# A minibinder against Photosystem I P700 chlorophyll a apoprotein A2

A tryptophan on a helix, close to a strand with backbone available for pairing, was the most distinctive residue of this binding site. The target was Photosystem I P700 chlorophyll a apoprotein A2 from Pseudomonadota, and the design was a 66-residue minibinder. Every structure and every effect on binding described here came from computation, not experiment.

Target sequence: MFKKTLITFALAAALVGCVSQSTYNQEVQTANTYAGQSKAYQALDAQLQQEIKADQVRIKELQGRLTVTLIDEIVFSSGSAQMNAKGREALEKIVGTLQSVTDKRIVVRGYTDDEPIGPELRQRYPTNWELSTARSSDVVRFLQAKGMDPTRLEASGFGQYQPVANNSTPAGRRENRRIEIVLTDMNF

Starting binder sequence: MKLYVIIYYRDGDDEYKIKVRKEGEPEPFMVVHPRKKHLKLFIKQAYEIYGKRGYEIKIKIKKLKN

Predicted structure:
């Protein structure tokens, strides 16, 4: 079984590595998109600073993609993949702005710290892969319920393996427990 | 009862996209992006967890278009 799985992965990996005309065109469009993304980021940031002044939402532009970050402690009840009232309130304030950027795909990414799932949740979420997926999915369901086109929405879990802070400290673990809403080009 | 682990890859990406779906259910219950270096651990955990729960795990691999 393990050997068959490894052989399958090796065969899949061997299919990687071609550059095409569509890839070249995509790189040219990506450069143009970065210029447009900077203006969109400034507009979104200005609007949200008037509406959301708390430490609940952070906005940054990275590699031409706008990212809205929400800390899980503020957005989710302890031990839950369902957003609490504060999380729904915060996210509702940005829905209108997310809707106004109509030619973007909206990818909701869930992340965790490196701590194992506690006993109460382990049956339903055995690892941080399941927990992070469930949390990002709840955000996507909320956005869809608020009228966003589901063909623009994607939910994904990233587990514990892409930390942004030191997992050895409580403050770092809190920063790692987060949801990112990434606006990306539909062509990207 | 089967559990489908569907692995999507694209040339040049450092990450896989993996959908995990129970037989008979239309939507996956897990959509994740392990890096290539974490794929082996992800698959091992899937067998250890869901195999112990009685699932027969089926791996499917699909190349995404450019």
């Amino acid at each position: 079984m393990f050997k068959k799985t490894l052989i399958t992965f090796a065969l899949a990996a061997a299919l990687v590595g071609c550059v095409s005309q569509s890839t070249y065109n995509q790189e040219v469009q990506t450069a143009n998109t970065y210029a447009g993304q900077s203006k969109a980021y400034q507009a979104l940031d200005a609007q949200l600073q008037q509406e959301i002044k708390a430490d609940q939402v952070r906005i940054k532009e990275l590699q031409g993609r706008l990212t809205v970050t929400l800390i899980d402690e503020i957005v989710f009840s302890s031990g839950s993949a369902q957003m609490n009232a504060k999380g729904r309130e915060a996210l509702e304030k940005i829905v209108g702005t997310l809707q106004s950027v109509t030619d973007k795909r909206i990818v909701v990414r869930g992340y965790t710290d490196d701590e194992p799932i506690g006993p109460e949740l382990r049956q339903r979420y055995p690892t941080n892969w399941e927990l992070s997926t469930a949390r990002s999915s709840d955000v996507v369901r909320f956005l869809q319920a608020k009228g966003m086109d589901p063909t623009r929405l994607e939910a994904s879990g990233f587990g514990q393996y892409q930390p942004v802070a030191n997992n050895s400290t409580p403050a770092g673990r809190r920063e790692n427990r987060r949801i990112e809403i990434v606006l990306t080009d539909m062509n990207f | 009862m089967k559990l489908y682990v569907i692995i999507y890859y694209r040339d040049g990406d450092d990450e896989y996209k993996i959908k995990v779906r129970k037989e008979g259910e239309p939507e996956p219950f897990m959509v994740v992006h392990p890096r290539k270096k974490h794929l082996k651990l992800f698959i091992k955990q899937a067998y250890e967890i869901y195999g112990k729960r009685g699932y027969e795990i089926k791996i499917k691999i699909k190349k995404l278009k450019n």

In the starting model, the target's Trp129 was surrounded by Met30, Val32 and Pro34 from the binder's third strand and Phe42 from its helix. Binder Val31 and His33 paired backbone to backbone with target Gly157. From the binder's second strand, Glu15 hydrogen-bonded to target Gln162, and Lys17 formed a salt bridge with target Glu154.

A script chose the mutations. Each variant was made from, and compared with, the best design up to that point, called the parent sequence.

## The third strand and the helix beside it

The first variant combined F29R, M30Q and V32R in the third strand. Taken together, these mutations appeared to strongly disfavor predicted binding. Binder Phe29 had only grazed target Thr133, but Met30 and Val32 had both lain against target Trp129, and the variant could not be placed reliably. Polar and charged groups probably made poor partners for the indole ring, although no single mutation could be blamed.

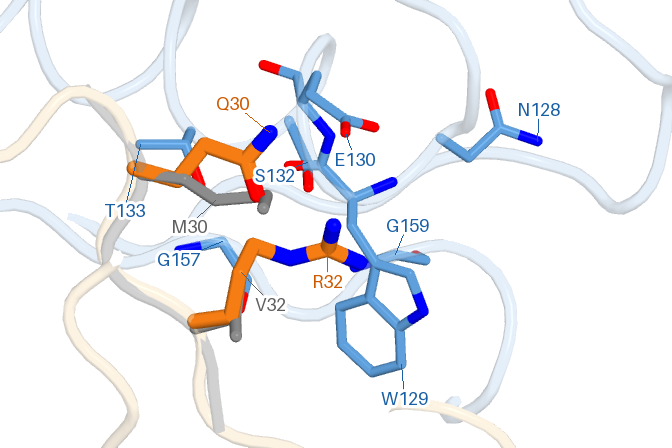
M30Q and V32R are overlaid on the parent's pose, with old side chains in gray, new ones in orange, and target residues, including Trp129, Thr133 and Gly157, in blue. Only one of the repeated predictions is pictured each time, with dashes for its possible hydrogen bonds; the text goes by what most predictions agree on, which may be fewer bonds.

Farther along that strand came R35L. In comparison to the parent sequence, this binder showed essentially no change in predicted affinity, and the mutation was not kept. Arginine had brushed target Gln162, and leucine only skimmed Gln162 and the neighboring Tyr161, suggesting that the charge contributed little.

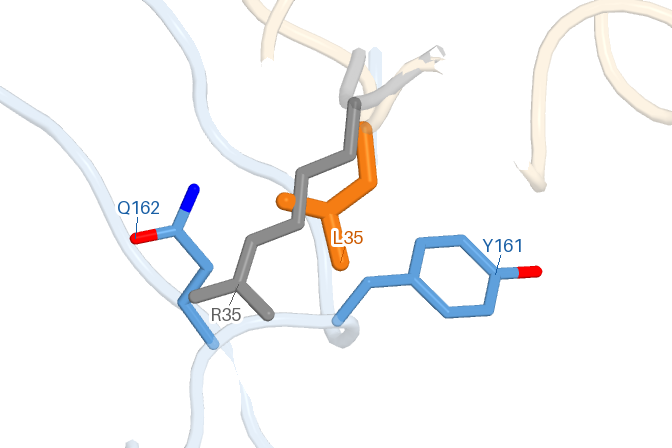
R35L is shown beside target Tyr161 and Gln162.

I49M altered the binder's helix. All told, this variant was predicted to bind much more weakly. Isoleucine had rested on Pro126 in a target loop, whereas methionine gave no dependable model of the complex. A compact, branched side chain may have suited the proline ring better than a long, flexible one.

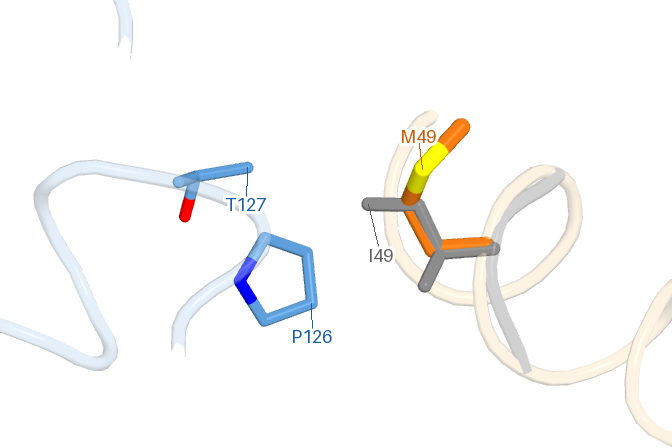
I49M is overlaid on the parent's pose near target Pro126 and Thr127.

Taken on its own, M30Y in the third strand appeared to sharply disfavor modelled binding. Methionine had fitted among target Trp129, Glu130 and Thr133, and with tyrosine the binder's placement became uncertain. A rigid ring probably could not follow a space that methionine could bend into.

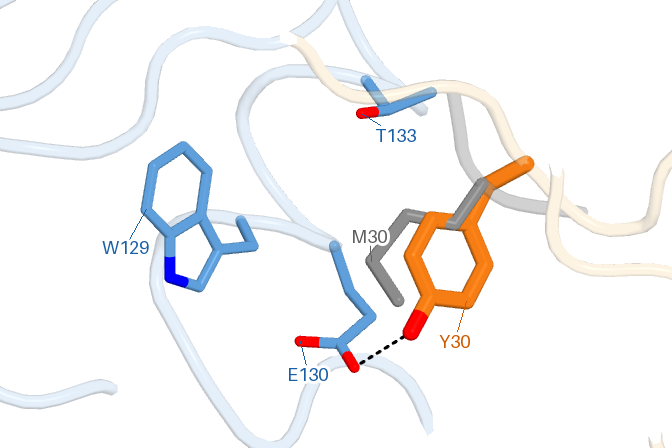
M30Y is shown with target Trp129, Glu130 and Thr133.

The next variant joined R35Y in the strand to L39F and Y47V in the helix. Relative to the parent sequence, it showed a large loss of computed affinity. Binder Tyr35 lay more fully against target Gln162 than arginine had, while positions 39 and 47 made no lasting target contact before or after. These contacts did not explain the loss.

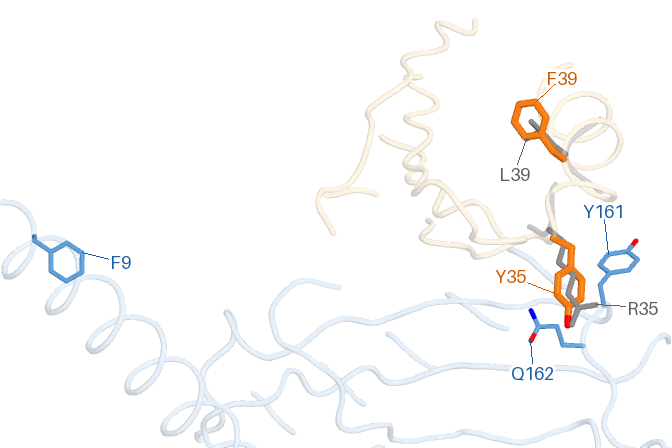
R35Y and L39F are shown with target Phe9, Tyr161 and Gln162.

All told, the helix variant Y50K was expected to bind far more weakly. Binder Tyr50 had hydrogen-bonded to target Glu130, and the lysine variant found no convincing pose. Although lysine can pair with glutamate, opposite charge apparently could not replace a hydroxyl held in position by a ring.

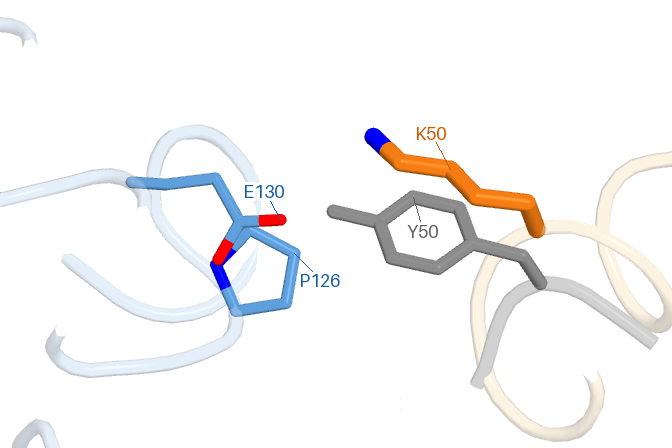
Y50K is shown with target Pro126 and Glu130.

By itself, K40L, also in the helix, appeared to disfavor binding in the prediction. Neither side chain consistently touched the target, yet the binder shifted its position, so any effect was presumably indirect. The starting design remained the parent sequence.

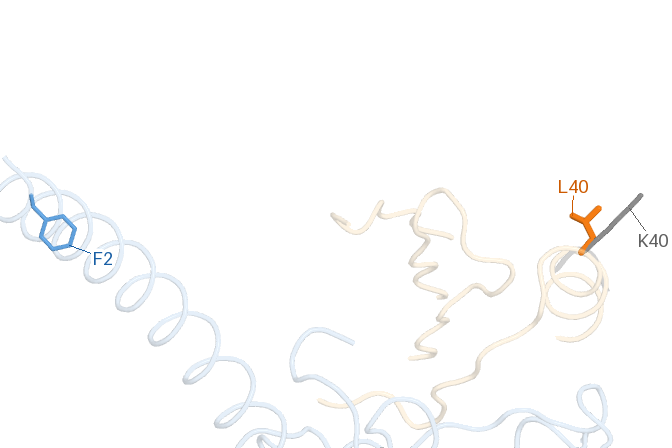
K40L is shown with target Phe2.

## The strand pairing and its flanks

F29Y added a hydroxyl to a ring in the third strand. In comparison to the parent sequence, this binder showed a gain in predicted affinity. Phenylalanine had only grazed target Thr133, whereas tyrosine settled against target Glu130. The more polar ring may have suited that charged neighborhood, enough to offset the loss of a hydrogen bond from the backbone of binder Val31 to target Thr133. F29Y was carried forward.

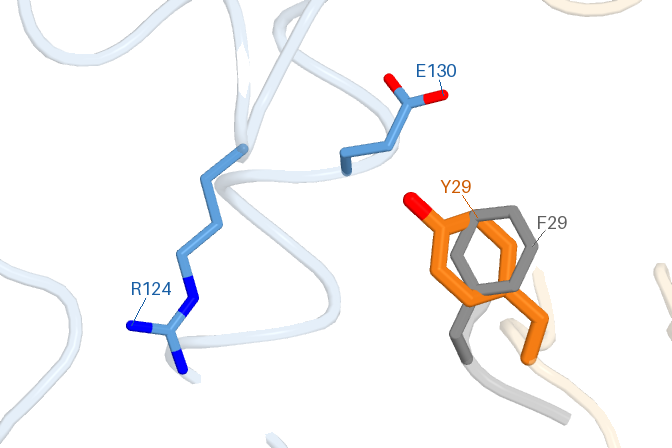
F29Y is shown with target Arg124 and Glu130.

V31L and H33T in the strand came with H38L in the helix. Overall, this variant was predicted to bind more weakly and was set aside. Binder Leu31 recovered the backbone bond to target Thr133, binder Thr33 added a backbone hydrogen bond to target Ser156, and Leu38 stayed against target Tyr161. Binder Leu41 and Gln45 also reached the target. The added contacts left the decline unexplained, a reminder that a busier interface need not be a better one.

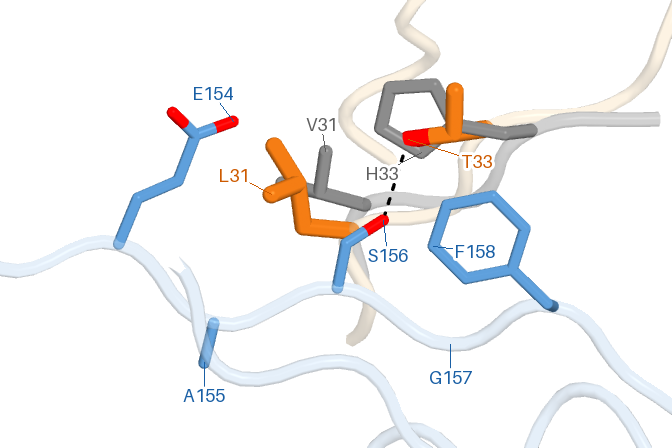
H33T and V31L are shown along target residues Glu154 to Phe158.

Another variant carried D11Y in a loop, V31M in the strand and F42W in the helix. As a set, these appeared to disfavor computed binding. Binder position 11 still had no stable contact, Met31 kept its backbone pairing and reached target Glu154, and Trp42 met target Trp129 as phenylalanine had. Binder His33, however, lost its hydrogen bond to target Ser156, perhaps because bulkier side chains disturbed the fit.

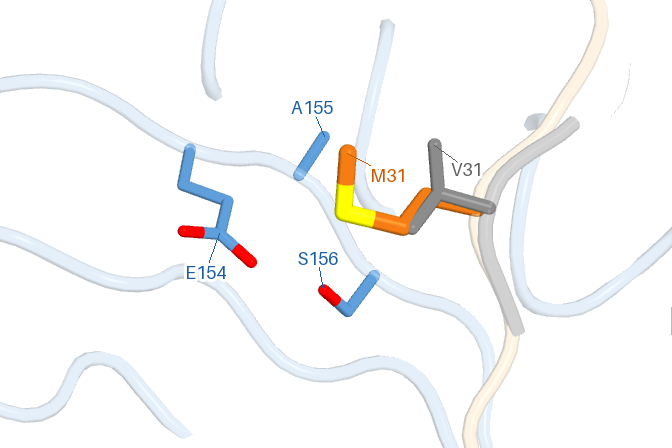
V31M is shown with target Glu154, Ala155 and Ser156.

Y29Q, V31K and R35E all fell in the third strand. Against the parent sequence, this binder showed a steep loss of predicted affinity. Binder Tyr29 had leaned on target Glu130, Val31 had paired with target Gly157, and Arg35 had by now settled against target Gln162. No trustworthy pose emerged afterward. Losing the ring, or replacing a strand-favoring valine with a charged residue, could have contributed.

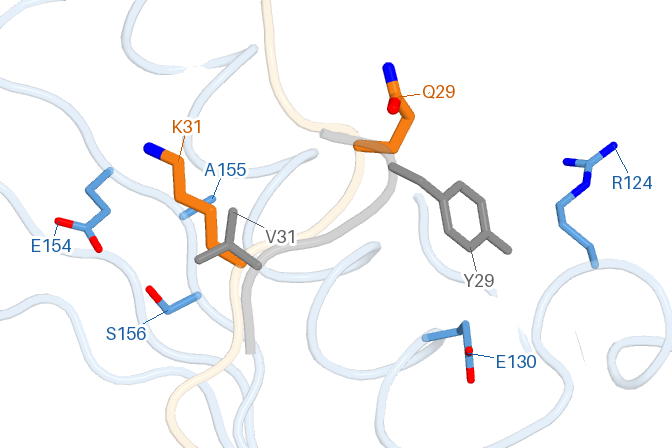
V31K and Y29Q are shown with target Arg124, Glu130 and Glu154 to Ser156.

R35M in the strand was combined with H38R and F42M in the helix. All told, the variant was modelled as binding much more weakly. The original residues had covered target Gln162, Tyr161 and Trp129, respectively, and the new complex was too uncertain to interpret. Since leucine had been tolerated at binder position 35, removing the rings that faced the target's aromatic residues seemed the likelier cause.

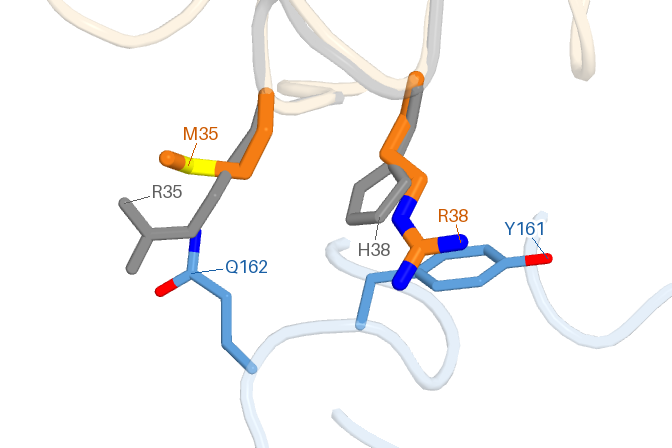
R35M and H38R are overlaid on the parent's pose beside target Tyr161 and Gln162.

Taken together, M30N, R35N and R53N appeared to heavily disfavor predicted binding. In the strand, binder Met30 had rested on the target helix bearing Trp129, and Arg35 on target Gln162. From the binder's helix, Arg53 had hydrogen-bonded to the backbone of target Gln123. The variant had no well-defined placement, plausibly because asparagine was too polar to replace methionine and too short to match arginine's reach.

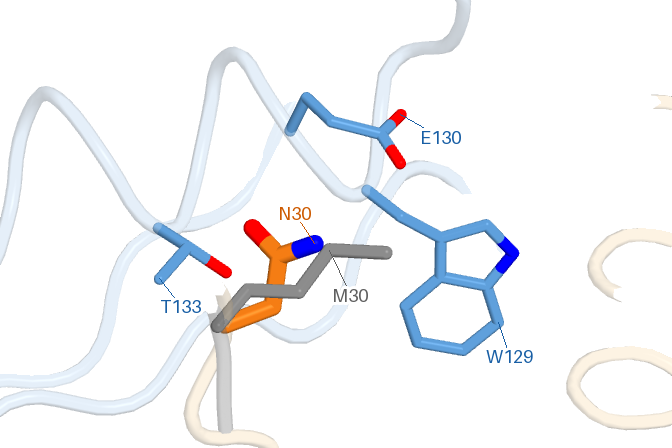
M30N is shown with target Trp129, Glu130 and Thr133.

Y9V in the first strand accompanied M30Y and H33Y in the third. Compared with the parent sequence, this binder showed a large drop in expected affinity and could not be positioned reliably. Binder Tyr9 had made no persistent target contact, whereas His33 had engaged target Ser156, Gly157 and Phe158. M30Y had already been damaging alone and may have sufficed here, so little could be learned about its companions.

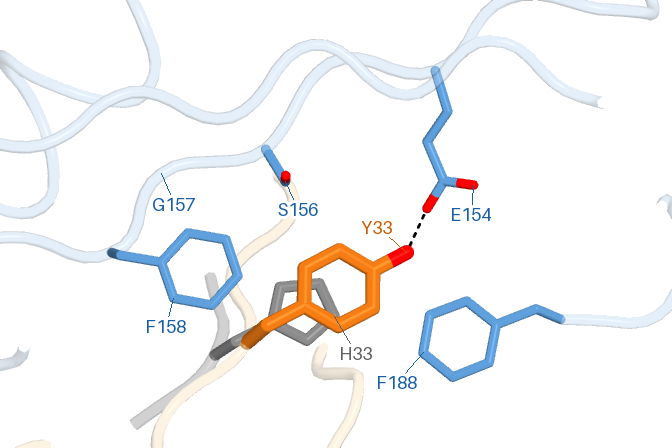
H33Y is shown with target Glu154, Ser156, Gly157, Phe158 and Phe188.

## Around the target's Trp129 and Ser156

G24D in a loop came with H33T and P34V in the third strand. Altogether, this variant was predicted to bind more strongly, and it became the parent sequence. Binder position 24 made no regular target contact either way. Thr33 preserved histidine's contacts and added a backbone hydrogen bond to target Ser156, while Val34 replaced proline against target Trp129. Elsewhere, binder Val31 regained its bond to target Thr133, Leu41 met target Tyr161, and Gln45 hydrogen-bonded to target Trp129.

Threonine and valine both favor an extended backbone, so a more regular strand was a plausible explanation. Yet H33T and much the same added contacts had appeared earlier in a variant with weaker predicted binding, so the result evidently depended on the accompanying mutations.

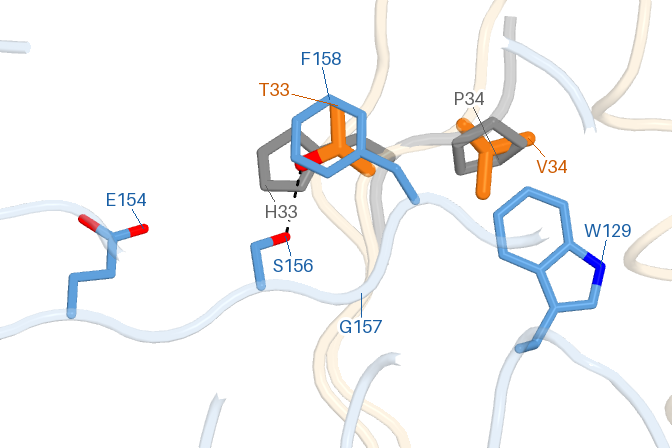
H33T and P34V are shown with target Trp129, Glu154 and Ser156 to Phe158.

As a group, the helix mutations H38I, F42Y and I49W appeared to strongly disfavor modelled binding. The new side chains still met target Tyr161, Trp129 and Pro126, respectively, and binder Gln45 gained a hydrogen bond to target Tyr161. However, binder Glu15 lost its bond to target Gln162, and Arg53 its bond to the backbone of target Gln123. The larger rings may have nudged the binder away from these outlying partners.

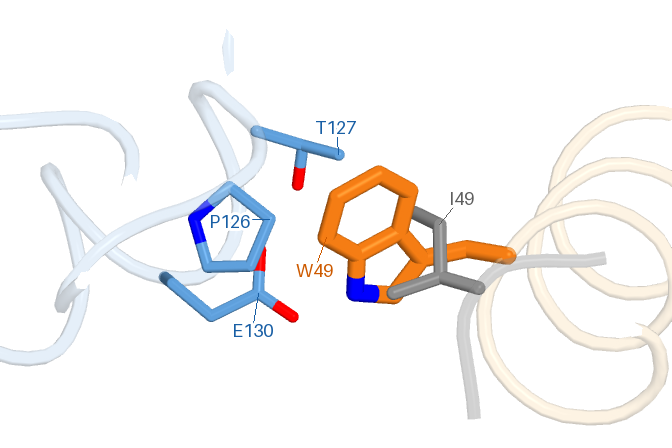
I49W is shown with target Pro126, Thr127 and Glu130.

Y29F and V31L in the strand were joined by A46L in the helix. In comparison to the parent sequence, this binder showed a gain in computed affinity, and all three mutations were kept. The restored Phe29 stayed against target Glu130 but gave up a hydrogen bond that tyrosine had by then formed with the backbone of target Arg124. Binder Leu31 retained valine's backbone bonds and also pressed against target Thr133, which binder Met30 ceased to cover.

Binder Leu46, like alanine, made no sustained target contact, though it might have improved the binder's internal packing. Because V31L had also occurred in an unfavorable combination, and Y29F reversed an earlier gain, the benefit could be assigned only to the set.

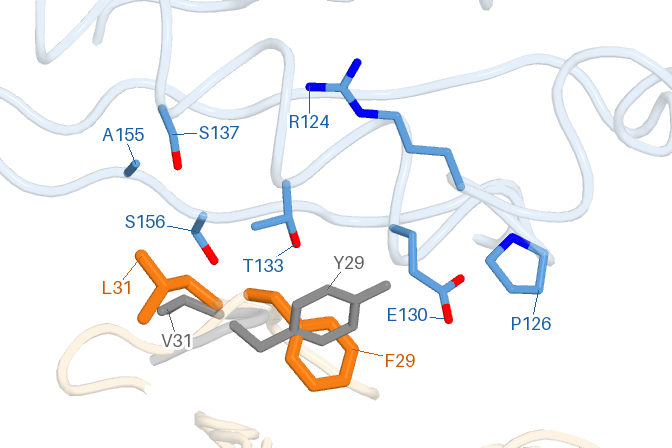
V31L and Y29F are shown with target residues including Arg124, Glu130, Thr133 and Ser137.

L31Y, T33Y and F42Y introduced tyrosines into the strand and helix. All told, this variant was predicted to bind far more weakly and was not kept. Binder Tyr31 and Tyr42 retained their predecessors' contacts. Tyr33 still paired with target Gly157 and touched Phe158, but it lay against target Ser156 without threonine's hydrogen bonds. That loss may have mattered, as might F42Y, which was present in an earlier large decline.

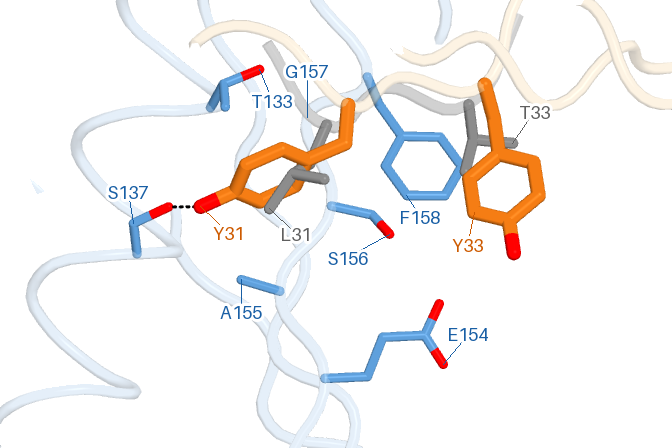
T33Y and L31Y are shown with target Thr133, Ser137 and Glu154 to Phe158.

## The interface as a whole

The best design overall was the variant produced by Y29F, V31L and A46L. It differed from the start by G24D, V31L, H33T, P34V and A46L, with position 29 back at phenylalanine. Its interface was modelled with confidence, and its predicted binding was far stronger than that of the starting design.

Final binder sequence: MKLYVIIYYRDGDDEYKIKVRKEDEPEPFMLVTVRKKHLKLFIKQLYEIYGKRGYEIKIKIKKLKN

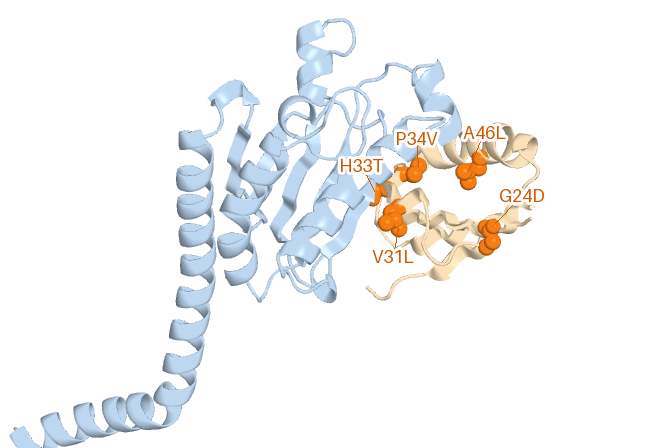
The whole final complex is shown with the target in pale blue, the binder in pale orange, and side chains that differ from the start as orange spheres.

The predictions favored a binder that paired a strand with target Gly157 and enclosed target Trp129 in nonpolar side chains, here Met30, Val32, Val34 and Phe42. Along that strand, the best combination placed leucine at position 31 against target Thr133, a small hydrogen-bonding threonine at 33 beside target Ser156, and an aromatic ring at 29 against target Glu130. From the binder's helix, they favored branched Ile49 on target Pro126 and Tyr50 bonded to target Glu130, with His38 and Leu41 covering target Tyr161. Binder Glu15, Lys17, Gln45 and Arg53 supplied further polar contacts, though none was tested alone.

The clearest changes to avoid, each predicted to be harmful by itself, were tyrosine at binder position 30, methionine at 49, lysine at 50 and, less severely, leucine at 40. On the weaker evidence of combined mutations, the predictions also disfavored polar or charged residues at positions 30 to 32, tyrosine at 33, and replacement of His38 or Phe42.